A nanobody against a GNAT family acetyltransferase

The target was a GNAT family acetyltransferase from Eubacteriales, possibly a single domain of the protein.

Target sequence: MVEFSGLVKINFFKKEKFTGSCGGMCFKVESKDENSVLLATIWPGPYSSDHTPDEKKQYAEFAFSPEGLEEIQEWLEEQYQAQSALWKPVRIG

Starting nanobody, 114 residues: QVQLVETGGGLVQPGGSLRLSCTASGFDFSINNMTWYRQAPGKQRELVAVIGAMRGRANYTDSVRGRFTISRDNTKNMVYLQMNSLKPEDTAVYYCNVNAYYSWGQGTQVTVSS

A model of the two together, with the target as the first chain:
Amino acid sequence: MVEFSGLVKINFFKKEKFTGSCGGMCFKVESKDENSVLLATIWPGPYSSDHTPDEKKQYAEFAFSPEGLEEIQEWLEEQYQAQSALWKPVRIG
Amino acid sequence: QVQLVETGGGLVQPGGSLRLSCTASGFDFSINNMTWYRQAPGKQRELVAVIGAMRGRANYTDSVRGRFTISRDNTKNMVYLQMNSLKPEDTAVYYCNVNAYYSWGQGTQVTVSS
């Protein structure tokens, strides 16, 4: 379960970004366009965004508002469930 | 190939209403959030409204909340923007997209003028 909206308020994103993970799905939330948009990014772990190829990243934009932050948490849960194969480690051998 | 086609724009007086439509193809519409954006002359494109795929929940930028309503019809691969109580500052070209990920369509012009 992805739970950040109760811990982090919308004003946090005026200066900071939030990163986290859920069962192999990594994510980042940050402001965009002079604090008018919240940008959510997801990718398969275990590496940070900077060490993950761009083609493995998926994005979603939301209004910069408390409502938009709540929708991001819901979107992250949806993507975790809908694309579960992407977040599981590949088994070799 | 992804295609996004916006229609429904026009010239209206302040206080009027318009309903924009977006037809989407080339991707799995039913699992993607859909977003309306707008770009006024001389300004950057801005997010207006988002509607979620699975639960259909909407979120809006502050300037349109209570006046605009985003909705979707997954059986027709369409997303809509009902715009009520229009103001001159809503004048812009309106675009739909999947979280700004794909190439932009032509957009549809909305002009609110007395």

The site comprised a glutamate-rich helical face, from target E67 to A82, and neighbouring strand residues, chiefly target Y59 to A63. Numbering is sequential along each chain and follows no antibody scheme. All structures and binding effects were computed, so experiments might show otherwise.

In the starting nanobody, R55 and R57 of CDR2 formed salt bridges to the target helix, while framework Y37 and L47 and CDR3 N99 met the strand. Each variant was made from the best nanobody so far, called the template.

1. Versus the starting template, G52T/N99H was predicted to bind better. In CDR2, glycine had made no steady contact, whereas threonine rested against target F62. In CDR3, histidine traded a hydrogen bond to the target E61 backbone for packing against target Y59 and E61. Neither effect was isolated, and both mutations were carried forward.

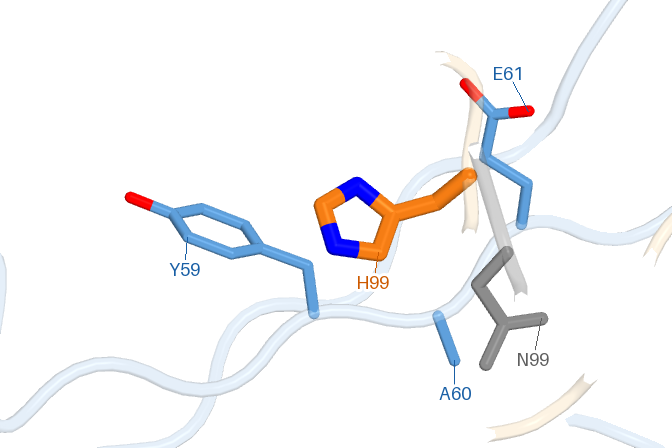
N99H beside target Y59, A60 and E61, with the old side chain gray, the new one orange and target residues blue. In every panel, a dashed line is a polar contact in that particular model; the text goes by what most predictions agree on, which may be fewer bonds.

2. The N33L/R57N variant's predicted affinity decreased sharply. No reliable complex emerged, leaving the new contacts unknown. N33 in CDR1 had only grazed the target, but R57 had formed a salt bridge with target E71, so losing that charge was a plausible cause. The template was kept.

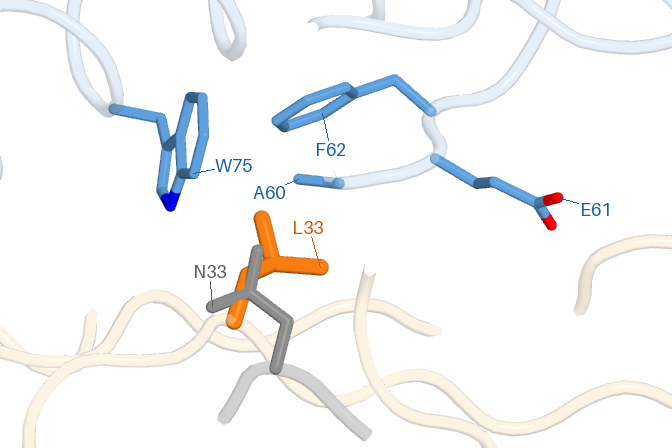
N33L with target A60, E61, F62 and W75.

3. With N33L/V50P/A100L, the modelled interaction was reinforced. L33 settled against target F62 and W75, aromatic partners suited to leucine. P50 in CDR2 kept valine's contact with target F62 and added E71, while L100 in CDR3 reached target Q58. Binder I31 also engaged target Q79 and A82, although R57 lost its salt bridge. All three mutations entered the template, and leucine's acceptance here pointed to R57N as the liability in variant 2.

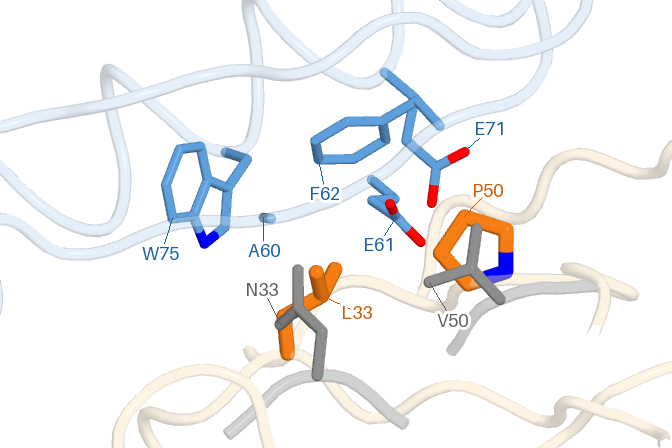
N33L and V50P with target A60, E61, F62, E71 and W75.

4. For M54K/N59Y, predicted binding deteriorated greatly. Lysine kept the backbone hydrogen bond to target E78 but lost methionine's packing there and formed no salt bridge. The new tyrosine lay against target E67 and E71, while binder R57 lost contact with the latter. These modest shifts did not fully explain the loss, and the pair was dropped.

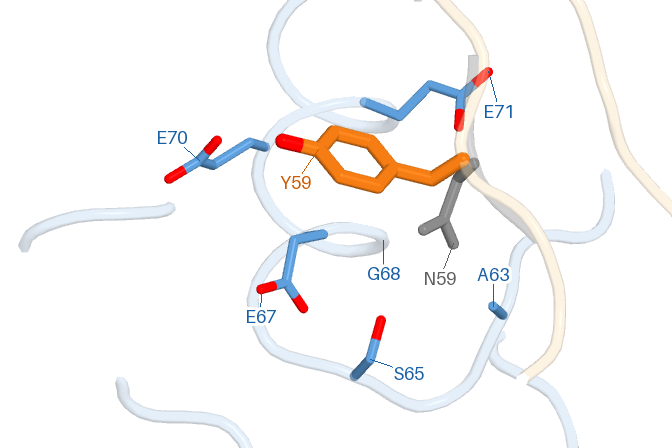
N59Y among target A63, S65, E67, G68, E70 and E71.

5. Binding was computed for N59S/H99N, and the result was a gain over the template. The short serine hydroxyl hydrogen-bonded to target E71 and the A63 backbone, and binder I51 gained a backbone hydrogen bond to that same glutamate. The smaller residue may have let CDR2 sit closer. H99 had by now only brushed the target, and the restored asparagine made no steady contact. This variant became the template.

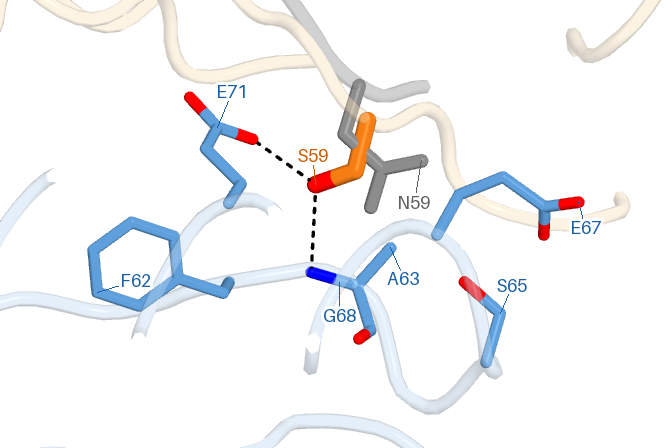
N59S among target F62, A63, S65, E67, G68 and E71.

6. Versus the template, P50N/T52F/Y101F was predicted to bind worse. N50 exchanged proline's packing for a hydrogen bond to the target E61 backbone. F52 covered more of the helix but lacked threonine's hydrogen bond to target E74, and the binder I51 backbone bond disappeared. F101 still touched target Y59, suggesting that the cost lay in CDR2.

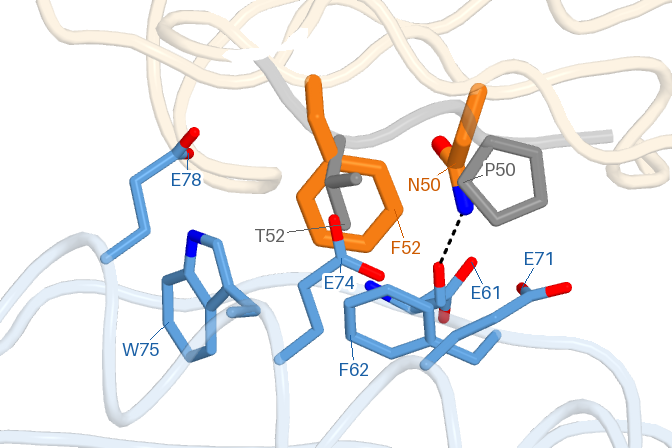
T52F and P50N with target E61, F62, E71, E74, W75 and E78.

7. The P50V/T52R/S59P variant's predicted affinity decreased steeply. R52 formed salt bridges with target E71, E74 and E78. However, proline has neither a hydroxyl nor a backbone NH, and the hydrogen bonds of binder S59 vanished, as did those of I51 and A53. Added charge pairing apparently could not replace this network.

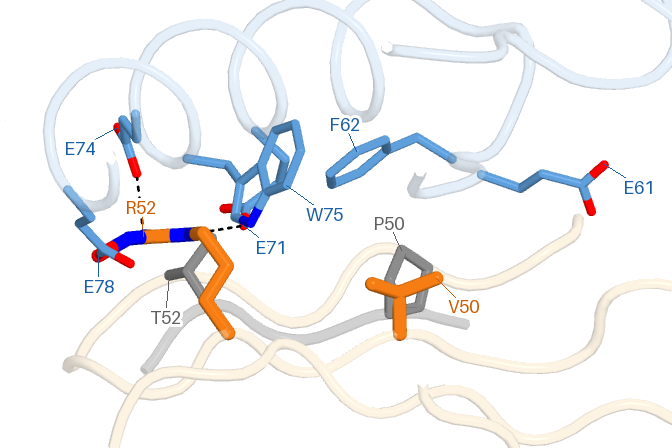
T52R and P50V with target E61, F62, E71, E74, W75 and E78.

8. Due to A53V/S59V, the modelled interaction was undermined. V53 added packing against target E78. V59 kept the backbone bond to target E71 but, lacking a hydroxyl, lost serine's other hydrogen bonds. Binder I51 also let go, so the extra nonpolar surface seemed a poor exchange.

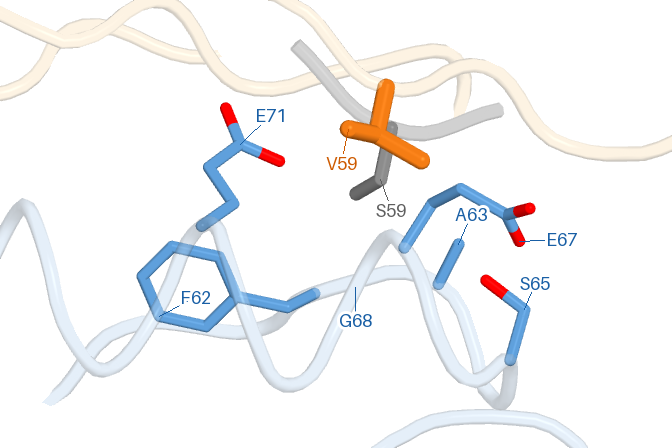
S59V among target F62, A63, S65, E67, G68 and E71.

9. For L33N/T52G, binding was expected to deteriorate greatly. Both positions reverted to their starting residues. N33 touched target W75 but no longer F62, and G52 gave up threonine's hold on the helix. Hydrogen bonds from binder I51, A53 and S59 were lost too, suggesting that the replaced side chains had helped seat CDR2.

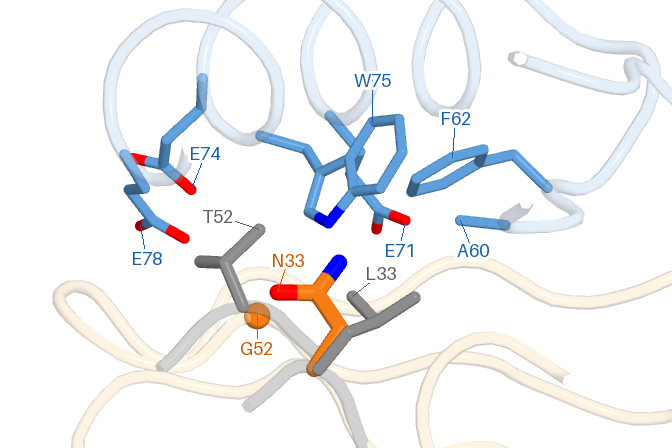
L33N and T52G with target A60, F62, E71, E74, W75 and E78.

10. Binding was modelled for L33D/S59F, and the result was a large loss relative to the template. The complex could not be placed with confidence. Judging from the old contacts, aspartate would put a charge against target F62 and W75, while phenylalanine would crowd the polar niche that serine had occupied.

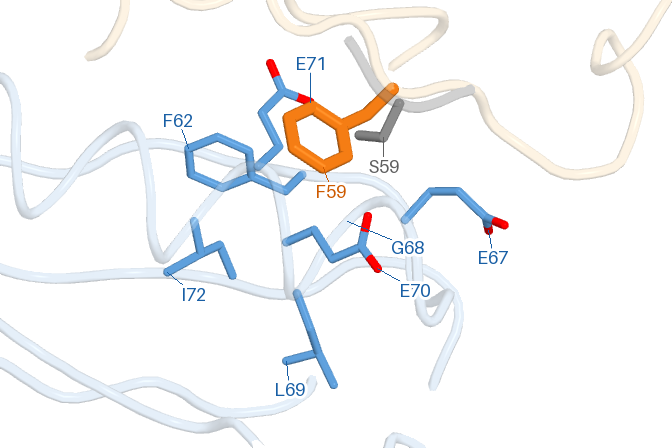
S59F, with the variant laid onto the earlier design's pose, near target F62 and E67 to I72.

11. Versus the template, P50V/S59N was predicted to bind far worse. V50 retained target F62 but lost E71. N59 hydrogen-bonded to target S65 in place of serine's side-chain partners, A63 and E71. Binder I51 lost its backbone bond and T52 left target W75, consistent with a shifted CDR2.

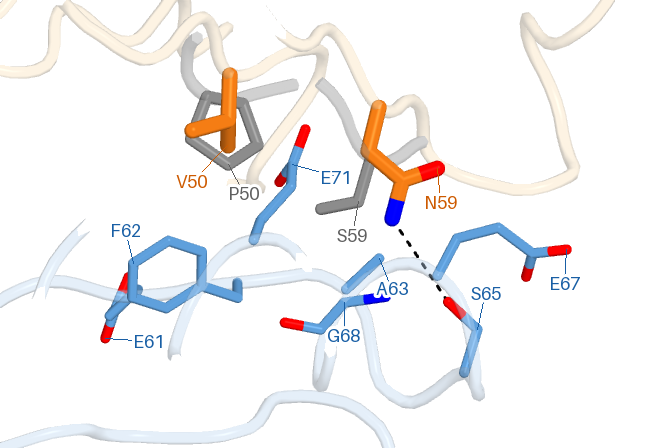
S59N and P50V with target E61, F62, A63, S65, E67, G68 and E71.

12. The I31V/Y101E variant's predicted affinity was roughly maintained. In CDR1, valine preserved isoleucine's backbone hydrogen bond to target Q79 and its packing against A82. E101 lost tyrosine's contact with target Y59, which suggested that this CDR3 contact mattered little. With no clear gain, the template stayed.

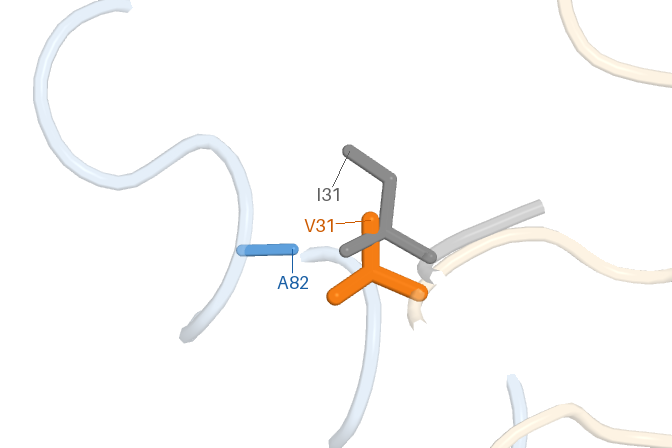
I31V beside target A82.

13. Due to T52D/A53S, the modelled interaction was severely undermined. S53 added a hydrogen bond to target E78, but D52 placed a negative charge close to target E74 and E78. Repulsion was the likely cause. More distant contacts, made by binder I31, L100 and Y101, were also lost.

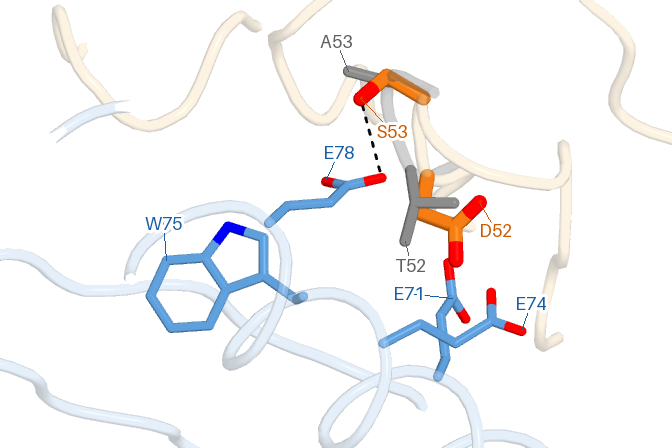
T52D and A53S with target E71, E74, W75 and E78.

14. For P50V/L100A/Y101N, predicted binding deteriorated sharply. The smaller CDR3 residues no longer reached target E61 and Y59. Valine kept proline's partners this time, yet the bond between binder I51 and target E71 broke, as it had whenever P50 was replaced. Either loop could have contributed.

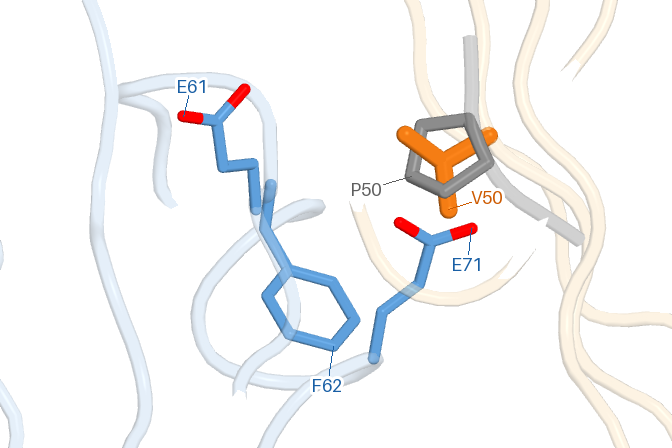
P50V with target E61, F62 and E71.

15. Binding was computed for R57D/S59G, and the result was a large loss against the template. No dependable pose was obtained. In the template, R57 formed salt bridges with target E70 and E74, which aspartate would presumably repel. Glycine also removed the hydroxyl that had linked the target's strand and helix.

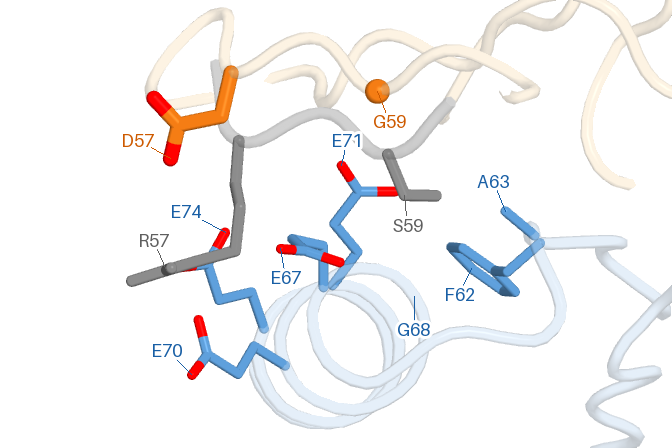
S59G and R57D with target F62, A63, E67, G68, E70, E71 and E74.

16. Versus the template, A53L/L100Y was predicted to bind far worse. L53 kept alanine's backbone bond to target E78 without adding packing. Y100 left target E61 for Q58 and Q83, hydrogen-bonding to the latter. Both side chains were bulkier, but the contacts did not explain so large a drop.

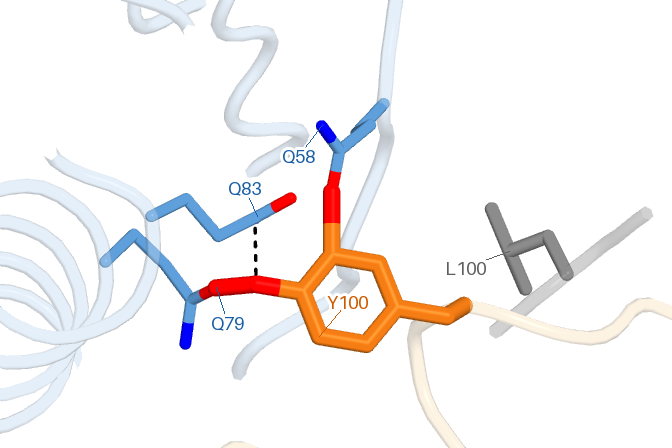
L100Y, with the old binder laid onto the new pose, near target Q58, Q79 and Q83.

17. The L33N/Y101N variant's predicted affinity decreased greatly. N33 again failed to reach target F62, binder T52 parted from target W75, and N101 lost target Y59. Because variant 12 had tolerated losing that last contact, removing leucine from the aromatic patch was the likelier cause.

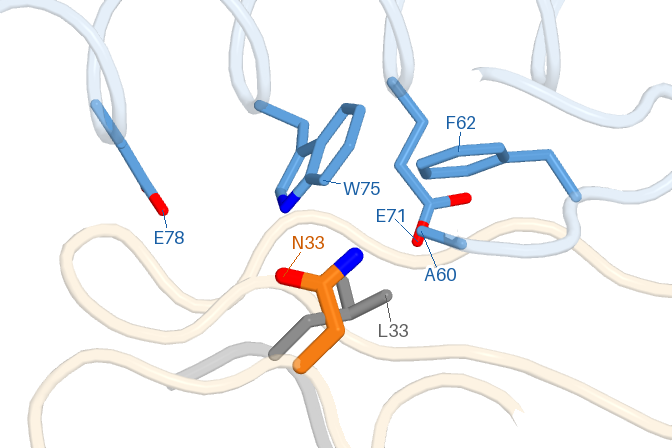
L33N with target A60, F62, E71, W75 and E78.

18. Due to T52G/Y101N, the modelled interaction was weakened. Glycine only skimmed the helix where threonine had packed and hydrogen-bonded, and N101 made no steady contact. Binder R55 gained a salt bridge to target E74, perhaps softening the loss. The drop was smaller than in variants 9 and 17, suggesting that L33N was the costliest of the mutations they shared among them.

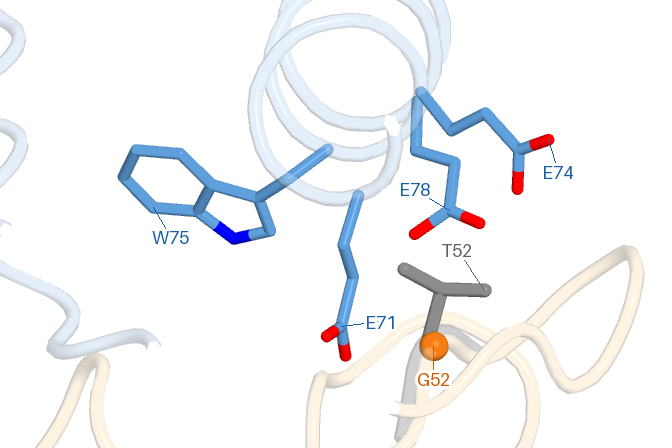
T52G with target E71, E74, W75 and E78.

19. For L33F/R57I, predicted binding deteriorated steeply. I57 retained arginine's packing but could not form its salt bridges to target E70 and E74. F33 kept the aromatic contacts and added target A60, yet binder I31 lost target Q79 and A82. Lost charge and added bulk may both have contributed.

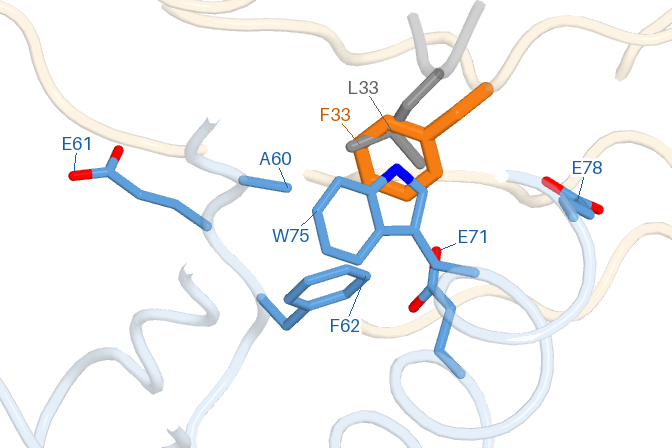
L33F with target A60, E61, F62, E71, W75 and E78.

The best design overall was variant 5, which carried N33L/V50P/G52T/N59S/A100L relative to the start. It was predicted to bind far better than the starting nanobody, and its interface was modelled with confidence.

Final sequence: QVQLVETGGGLVQPGGSLRLSCTASGFDFSINLMTWYRQAPGKQRELVAPITAMRGRASYTDSVRGRFTISRDNTKNMVYLQMNSLKPEDTAVYYCNVNLYYSWGQGTQVTVSS

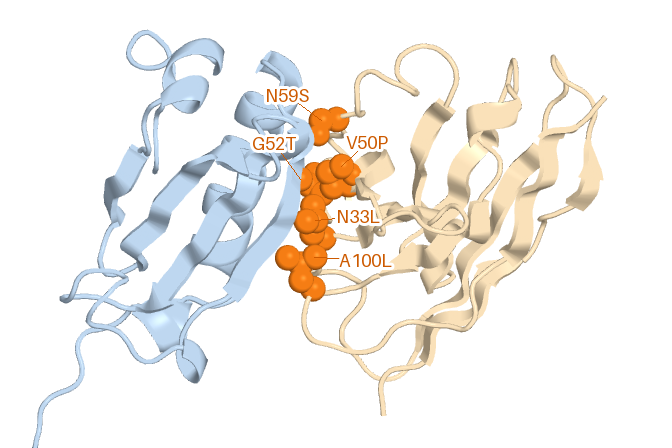
The whole final complex, with the target pale blue, the binder pale orange and side chains that differ from the start as orange spheres.

The predictions favored a binder that covered the target's aromatic patch and fitted CDR2 closely along the acidic helix. Binder position 33 did best as leucine, against target F62 and W75. CDR2 did best with proline at 50, threonine at 52 to combine packing with a hydrogen bond, serine at 59 to link target A63 and E71, and arginine at 57 to pair with target E70 and E74. Backbone hydrogen bonds from binder I31, I51, A53 and M54 supported this fit, while Y37, L47 and L100 held the strand. Valine at binder position 31 and loss of the ring at 101 appeared tolerable.

The predictions disfavored acidic residues at binder positions 52 and 57, polar residues at 33, glycine or bulky residues at 52, and every tested replacement of P50 or S59. Because mutations always came in groups, these preferences remained inferences. Extra salt bridges or packing generally did not pay when the hydrogen bonds of CDR2 were lost in exchange.